Substitutions in a nanobody directed at an archaeal YkgJ family protein

A tyrosine on one helix of the target, with leucines, an isoleucine and a phenylalanine nearby, marks the site studied here. The target is a YkgJ family cysteine cluster protein from Archaeoglobus fulgidus, possibly a single domain of it, and the binder is a nanobody of 113 residues. All structures and outcomes below come from computation, and none has been checked in the laboratory.

Target sequence: MSVNCFDGSSFCGKCCYETEMPLTEEDIARIEALGYSRSDFTVKDGEIVRLRNVNGKCFFLDSENRCRIYQHRPEGCRIYPAVFDGRDVIADRFCPKWREVNVENVRKSLLKLIERIYGKEFFEKQS

Starting nanobody: DVQLVESGGGLVQPGGSLRLSCAASESIIRMYKLAWYRQGPGEQRELVAVIYRSGKTEYADSVKGRFTISRDNAKNMVYLLMSNLRPEDTAVYYCNRNPFSPWGQGTQVTVSS

Predicted structure:
Amino acid sequence: MSVNCFDGSSFCGKCCYETEMPLTEEDIARIEALGYSRSDFTVKDGEIVRLRNVNGKCFFLDSENRCRIYQHRPEGCRIYPAVFDGRDVIADRFCPKWREVNVENVRKSLLKLIERIYGKEFFEKQS
Amino acid sequence: DVQLVESGGGLVQPGGSLRLSCAASESIIRMYKLAWYRQGPGEQRELVAVIYRSGKTEYADSVKGRFTISRDNAKNMVYLLMSNLRPEDTAVYYCNRNPFSPWGQGTQVTVSS
């Protein structure tokens, strides 16, 4: 887990608005095991499956602005704000807690996730 | 797969203005939250501005009051209007829909006397 999105009872949720978080089949299976239907929380975007938004926010962001499945979030949600900028793993300053992430702790997990979603060709196209 | 292409960069004097463009390969730009990022020499990539599908905007403190992000759905374009440019604004500028998506080549902005 890169950062804790809670400050006491307050949840940030900034990256959950108009999310485009890609999902692995393992993410989907884990969330289905919680009792959710795939069609409720996913959307296809070409060959990529990602989190579905409802009224401009992630399906799982509840009416109190909290993630209903926080402890079971997709892998990308757990790694964010660590991201790959085409050359290096960095912290995305869009997240207010970007200073709290230790990118070295999640570097390998992030690169493996990107490869699982986009394939090895992703790294060749970014060079 | 929607590709985003940055353009409009160039050499400009301090205090000058420049407008960057972000074009989509398909006519669906209105369906995305879009952000401009920049990366200066020897620096990490940083957020500059965000435009939400609703039209709401957000800016990094370093550019507030000088930069304006906007969207033209009819032209399928997102723009970054940069005014009162400073040498510190020298960077490659990128637009992206989310940081897990592939990045484009960016467009170079150089602010130099």

Residues are numbered sequentially along each chain, without an antibody numbering scheme. In the starting model, the binder's CDR1 and CDR2 meet the target loop bearing Tyr17 and Glu18, while its CDR3 reaches target Glu20, Val83 and the helical Tyr118. Binder framework residues lie against target Asp85, Ile90 and Phe94. Each variant is made from, and compared with, the best design so far, called the baseline. All substitutions are in the binder.

1. The substitution p.Pro99Tyr, in CDR3, gives a predicted gain. Proline touches only target Val83, whereas tyrosine keeps that contact and extends to Asp85, Ile90 and Asp92. A broad ring with a polar tip plausibly suits this mixture of aliphatic and acidic residues. Elsewhere, binder Phe100 picks up target Ile114 and binder Glu58 picks up Phe94, while the hydrogen bond from binder Tyr37 to Asp92 and the salt bridge from binder Glu46 to Arg93 disappear. This variant becomes the baseline.

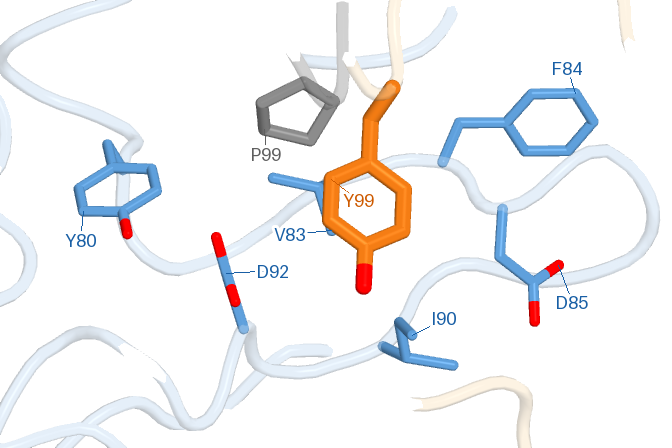
The p.Pro99Tyr substitution beside target Val83, Asp85, Ile90 and Asp92, with the old side chain in gray, the new one in orange and target residues in blue. Throughout, dashed lines are the polar contacts of just the one model drawn; the text goes by what most predictions agree on, which may be fewer bonds.

2. At the same position, p.Tyr99Gln produces a large predicted loss. The model no longer places the nanobody reliably, so no contacts can be assigned to the glutamine. Its amide could in principle hydrogen-bond to the target's aspartates, but a slim, flexible side chain probably cannot cover Val83 and Ile90 as the ring does. Tyr99 is retained.

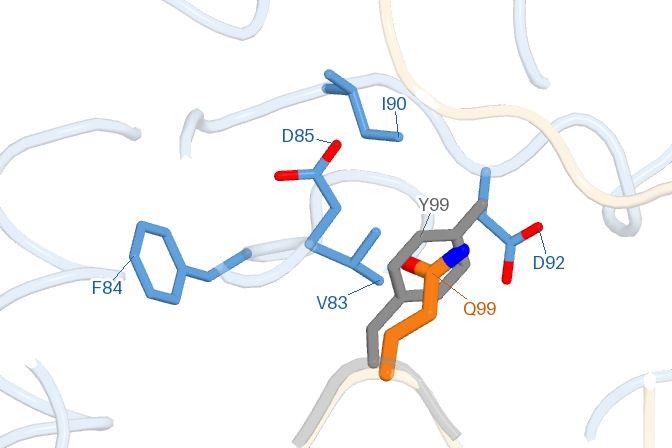
Close-up of p.Tyr99Gln with target Val83, Asp85, Ile90 and Asp92.

3. A large predicted loss follows p.Phe100Ala, also in CDR3. In the baseline, the phenylalanine rests against target Met21, Pro22, Ile114 and Tyr118, a hydrophobic patch formed where a loop meets a helix. The alanine variant has no dependable docking arrangement. A methyl group would leave most of this patch uncovered, which suggests that the ring serves as an anchor.

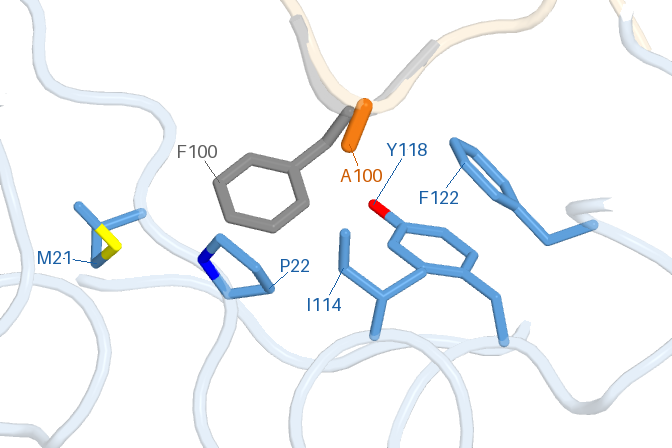
The p.Phe100Ala variant laid onto the earlier design's pose, with target Met21, Pro22, Ile114 and Tyr118.

4. For p.Ser101Leu, one residue further along CDR3, the result is a large predicted loss. Serine only grazes target Phe122, and with leucine the position of the binder becomes uncertain. So slight a contact does not explain the result. The bulkier side chain may crowd the target or disturb the turn that presents binder Phe100, and the serine stays.

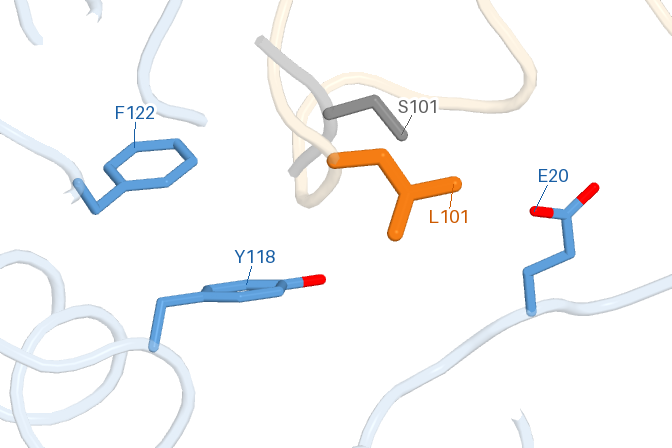
Position 101 in p.Ser101Leu, shown with target Glu20, Tyr118 and Phe122.

5. In CDR1, p.Lys33Tyr leads to a predicted loss. The lysine lies against target Glu18 and hydrogen-bonds to its backbone. Tyrosine bonds instead to the backbone of Tyr17 and touches Tyr17, Glu18 and Phe94, but the nanobody shifts on the target. Binder Tyr32 moves onto Tyr17 and Glu18, while binder Tyr52 and Arg53 lose their hold on Glu18. The new contacts appear not to repay this rearrangement and the removal of a positive charge near an acidic loop, so Lys33 is kept.

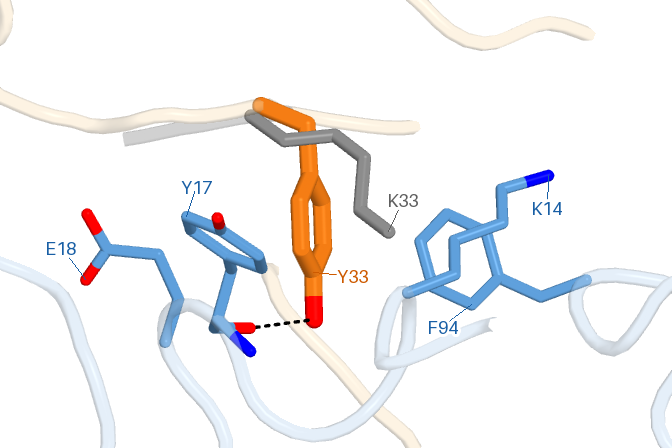
The p.Lys33Tyr substitution near target Tyr17, Glu18 and Phe94, with the old binder laid onto the new pose.

6. With p.Tyr99Arg, the predicted loss is large. Arginine might seem a natural partner for target Asp85 and Asp92, both of which the tyrosine touches, yet no credible complex emerges. As with glutamine, the likely shortcoming is a flexible polar chain where a ring had also covered Val83 and Ile90. Complementary charge alone does not seem sufficient here.

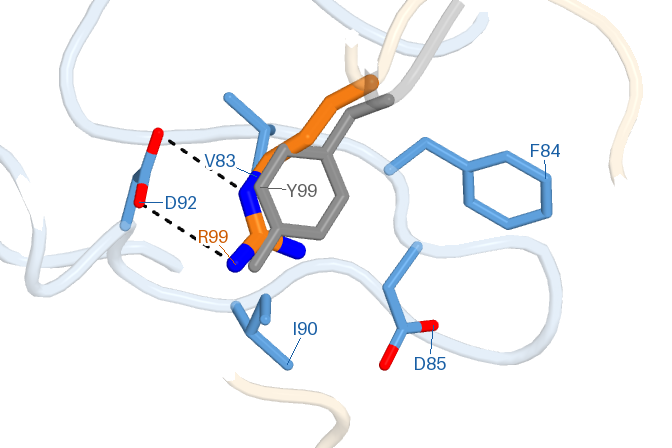
Close-up of p.Tyr99Arg among target Val83, Asp85, Ile90 and Asp92.

7. The pair p.Tyr32Trp/p.Glu58Tyr, in CDR1 and CDR2 respectively, brings a large predicted loss. In the baseline, binder Tyr32 hydrogen-bonds to target Asp45, and binder Glu58 forms a salt bridge with Lys14 while touching Phe94. The variant cannot be positioned with confidence. Tryptophan lacks the hydroxyl of the first residue, tyrosine lacks the charge of the second, and both add bulk. Either substitution could be responsible, and neither is carried forward.

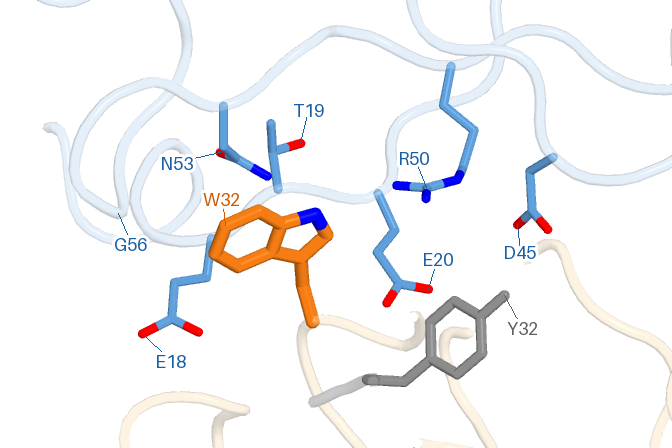
The p.Tyr32Trp substitution with target Glu18, Glu20, Asp45 and Arg50.

8. Combining two CDR3 substitutions, p.Arg97Ala/p.Pro102Trp, results in a large predicted loss. Binder Arg97 forms salt bridges with target Glu20 and Asp45, despite lying near the like charge of target Arg50. Binder Pro102 makes only marginal contact with Phe122 and Gln126. The model finds no convincing placement for the variant. Removing the salt bridges is a plausible cause, but exchanging proline for a large indole could also reshape the loop, and the two effects cannot be separated.

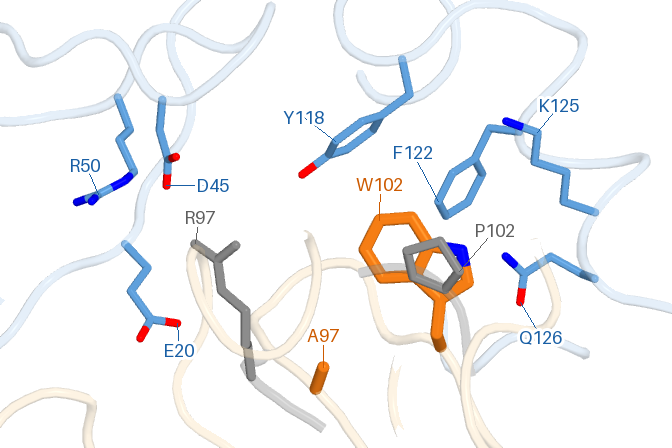
The p.Arg97Ala/p.Pro102Trp pair with target Glu20, Asp45, Arg50, Phe122 and Gln126.

9. On its own, p.Arg97Leu incurs a large predicted loss. The binding mode is again unresolved, this time with only position 97 altered. Leucine retains some aliphatic bulk but cannot pair with target Glu20 or Asp45. The arginine's salt bridges therefore seem to be worth more than any repulsion from target Arg50, and Arg97 remains.

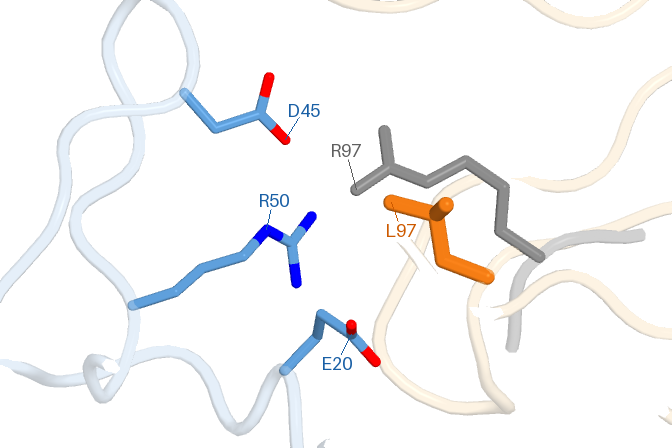
Close-up of p.Arg97Leu facing target Glu20, Asp45 and Arg50.

10. Within CDR2, p.Arg53Ser/p.Glu58Asp yields a predicted gain. Serine preserves the hydrogen bond from the binder's backbone to target Glu18 and adds a side-chain hydrogen bond in place of the arginine's packing. Aspartate keeps the salt bridge with target Lys14 but no longer touches Phe94, and binder Tyr99 loses contact with Ile90. Shorter side chains may make these polar interactions with less flexibility to give up, although neither substitution can be credited individually. Both enter the baseline.

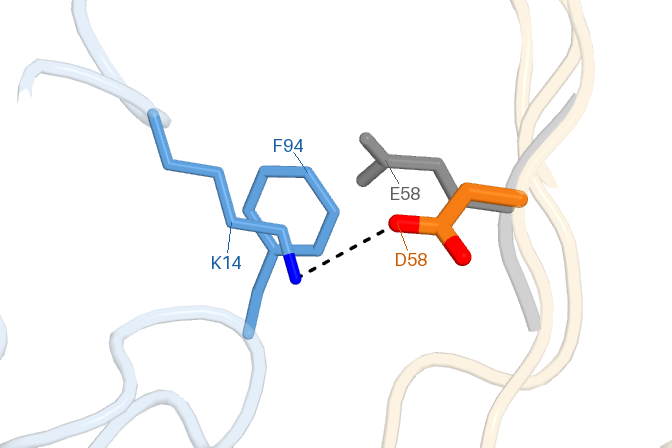
The p.Glu58Asp substitution next to target Lys14 and Phe94.

11. The adjacent substitutions p.Tyr99Leu/p.Phe100Trp together cause a large predicted loss. Leucine still touches target Val83 and Asp92 but gives up Asp85. Tryptophan stays on Met21 and Pro22, reaches Gly76, Leu110 and Leu113, and forms a backbone hydrogen bond to Tyr118, while the phenylalanine's packing against Ile114 and Tyr118 is lost. Earlier results at position 99 make the leucine suspect, but this variant alone cannot assign the cause. The baseline is unchanged.

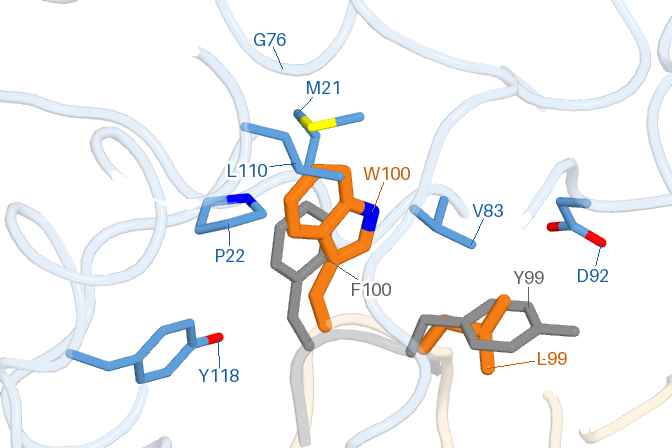
The p.Tyr99Leu/p.Phe100Trp pair with target Met21, Pro22, Val83, Asp92, Leu110 and Tyr118.

12. Introducing p.Tyr99Met gives a large predicted loss. The tyrosine of the current baseline lies across target Val83, Asp85 and Asp92, whereas the methionine variant settles into no reliable pose. Methionine is long and hydrophobic, so neither property appears to be enough. Taken with glutamine and arginine, the result suggests that the flat, rigid shape of tyrosine matters, perhaps along with its hydroxyl.

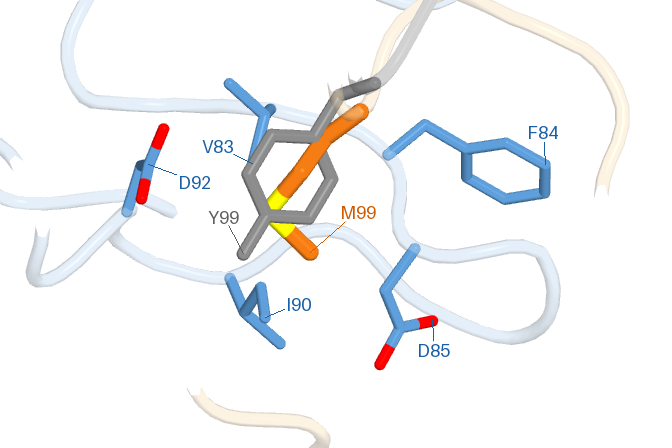
Close-up of p.Tyr99Met with target Val83, Asp85, Ile90 and Asp92.

13. The outcome of p.Phe100Val is a large predicted loss. No trustworthy interface replaces the one in which phenylalanine meets target Met21, Pro22, Ile114 and Tyr118. Valine is hydrophobic, but it is short and branches close to the backbone. Like alanine, it probably cannot span the patch from loop to helix.

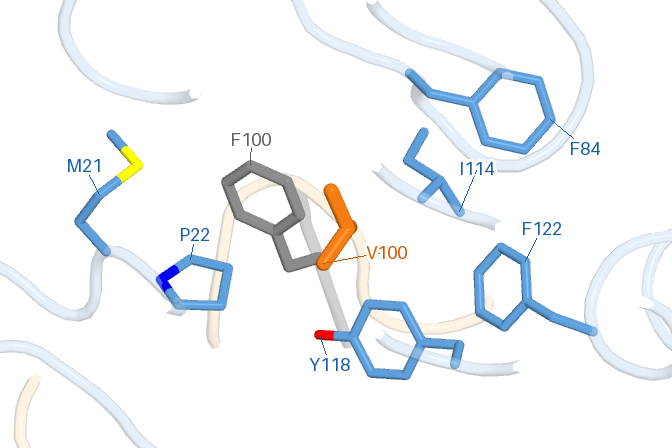
The p.Phe100Val substitution near target Met21, Pro22, Ile114 and Tyr118.

14. Made singly, p.Phe100Trp delivers a predicted gain. Tryptophan keeps the phenylalanine's contacts with target Met21, Pro22, Ile114 and Tyr118, extends to Leu110 and Leu113, and adds a backbone hydrogen bond to Tyr118. The larger ring system seems to fill the hydrophobic patch more completely. This comparison also points to Leu99, alone or through its effect on the neighbouring tryptophan, as the source of the loss in variant 11. Trp100 joins the baseline.

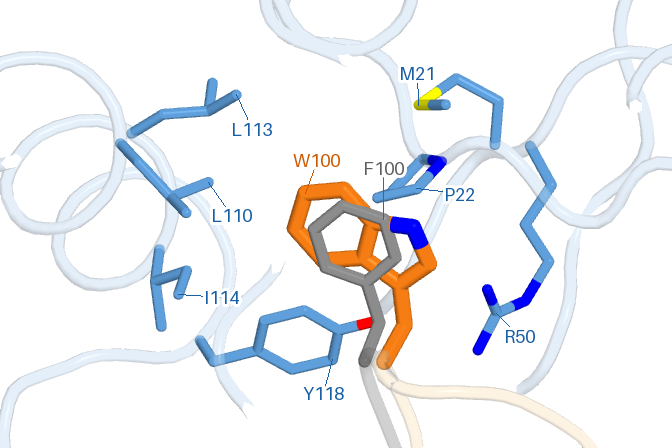
Close-up of p.Phe100Trp with target Met21, Pro22, Leu110, Leu113, Ile114 and Tyr118.

15. Repeated on this baseline, p.Lys33Tyr shows a large predicted loss. The lysine packs against target Glu18 and hydrogen-bonds with it through both its side chain and its backbone. With tyrosine, only the bond from the binder's backbone survives. Binder Tyr52 also leaves target Tyr17 and binder Trp100 stops packing against Tyr118, although binder Trp103 gains contact with Gln126. In both backgrounds, then, a ring here seems to unsettle contacts beyond its own, and the lysine stays.

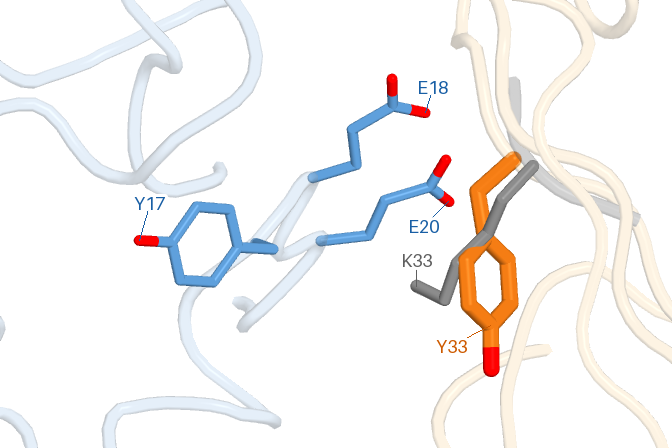
The p.Lys33Tyr substitution beside target Tyr17, Glu18 and Glu20.

16. The CDR1 substitution p.Tyr32Gly leaves the prediction essentially unchanged. Tyrosine at this stage rests against target Glu20, while glycine merely brushes Glu18 and Glu20. Binder Trp100 also loses its packing against Tyr118, with no evident cost. The side chain at position 32 therefore appears to contribute little in this background. In the absence of a gain, the baseline keeps Tyr32.

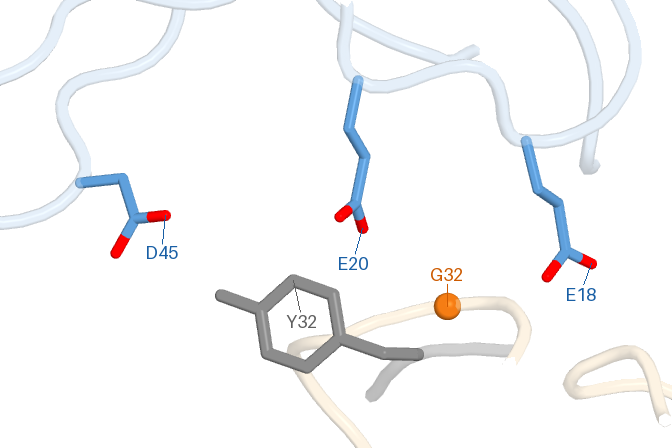
Close-up of p.Tyr32Gly with target Glu18, Glu20 and Asp45.

The best design overall is variant 14, which carries p.Arg53Ser/p.Glu58Asp/p.Pro99Tyr/p.Phe100Trp. It represents a large predicted gain over the starting nanobody, although its interface is modelled with only moderate confidence.

Final nanobody: DVQLVESGGGLVQPGGSLRLSCAASESIIRMYKLAWYRQGPGEQRELVAVIYSSGKTDYADSVKGRFTISRDNAKNMVYLLMSNLRPEDTAVYYCNRNYWSPWGQGTQVTVSS

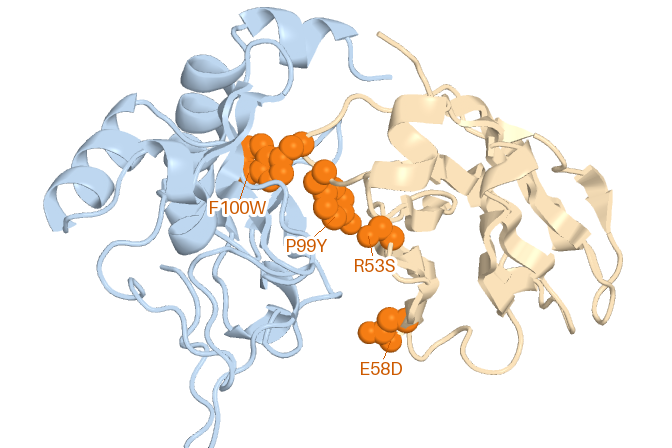
The whole final complex, with the target in pale blue, the binder in pale orange and the side chains that differ from the start as orange spheres.

For this target, the predictions favor a CDR3 built around two aromatic residues and a positive charge. Binder position 100 does best with tryptophan, which covers the target's hydrophobic patch from Met21 and Pro22 to Leu110, Leu113, Ile114 and Tyr118. Position 99 does best with tyrosine, lying across target Val83, Asp85, Ile90 and Asp92, and position 97 with arginine, paired with Glu20 and Asp45. Around target Glu18 and Lys14, the predictions favor lysine at binder position 33 and the combination of serine at 53 with aspartate at 58. Framework contacts with target Asp85, Ile90 and Phe94 complete the modelled interface, though their importance is untested, and the side chain at binder position 32 seems dispensable. The choices to avoid, on these predictions, are small side chains at 100, flexible non-aromatic ones at 99, removal of the charge at 97, tyrosine at 33 and leucine in place of the serine at 101.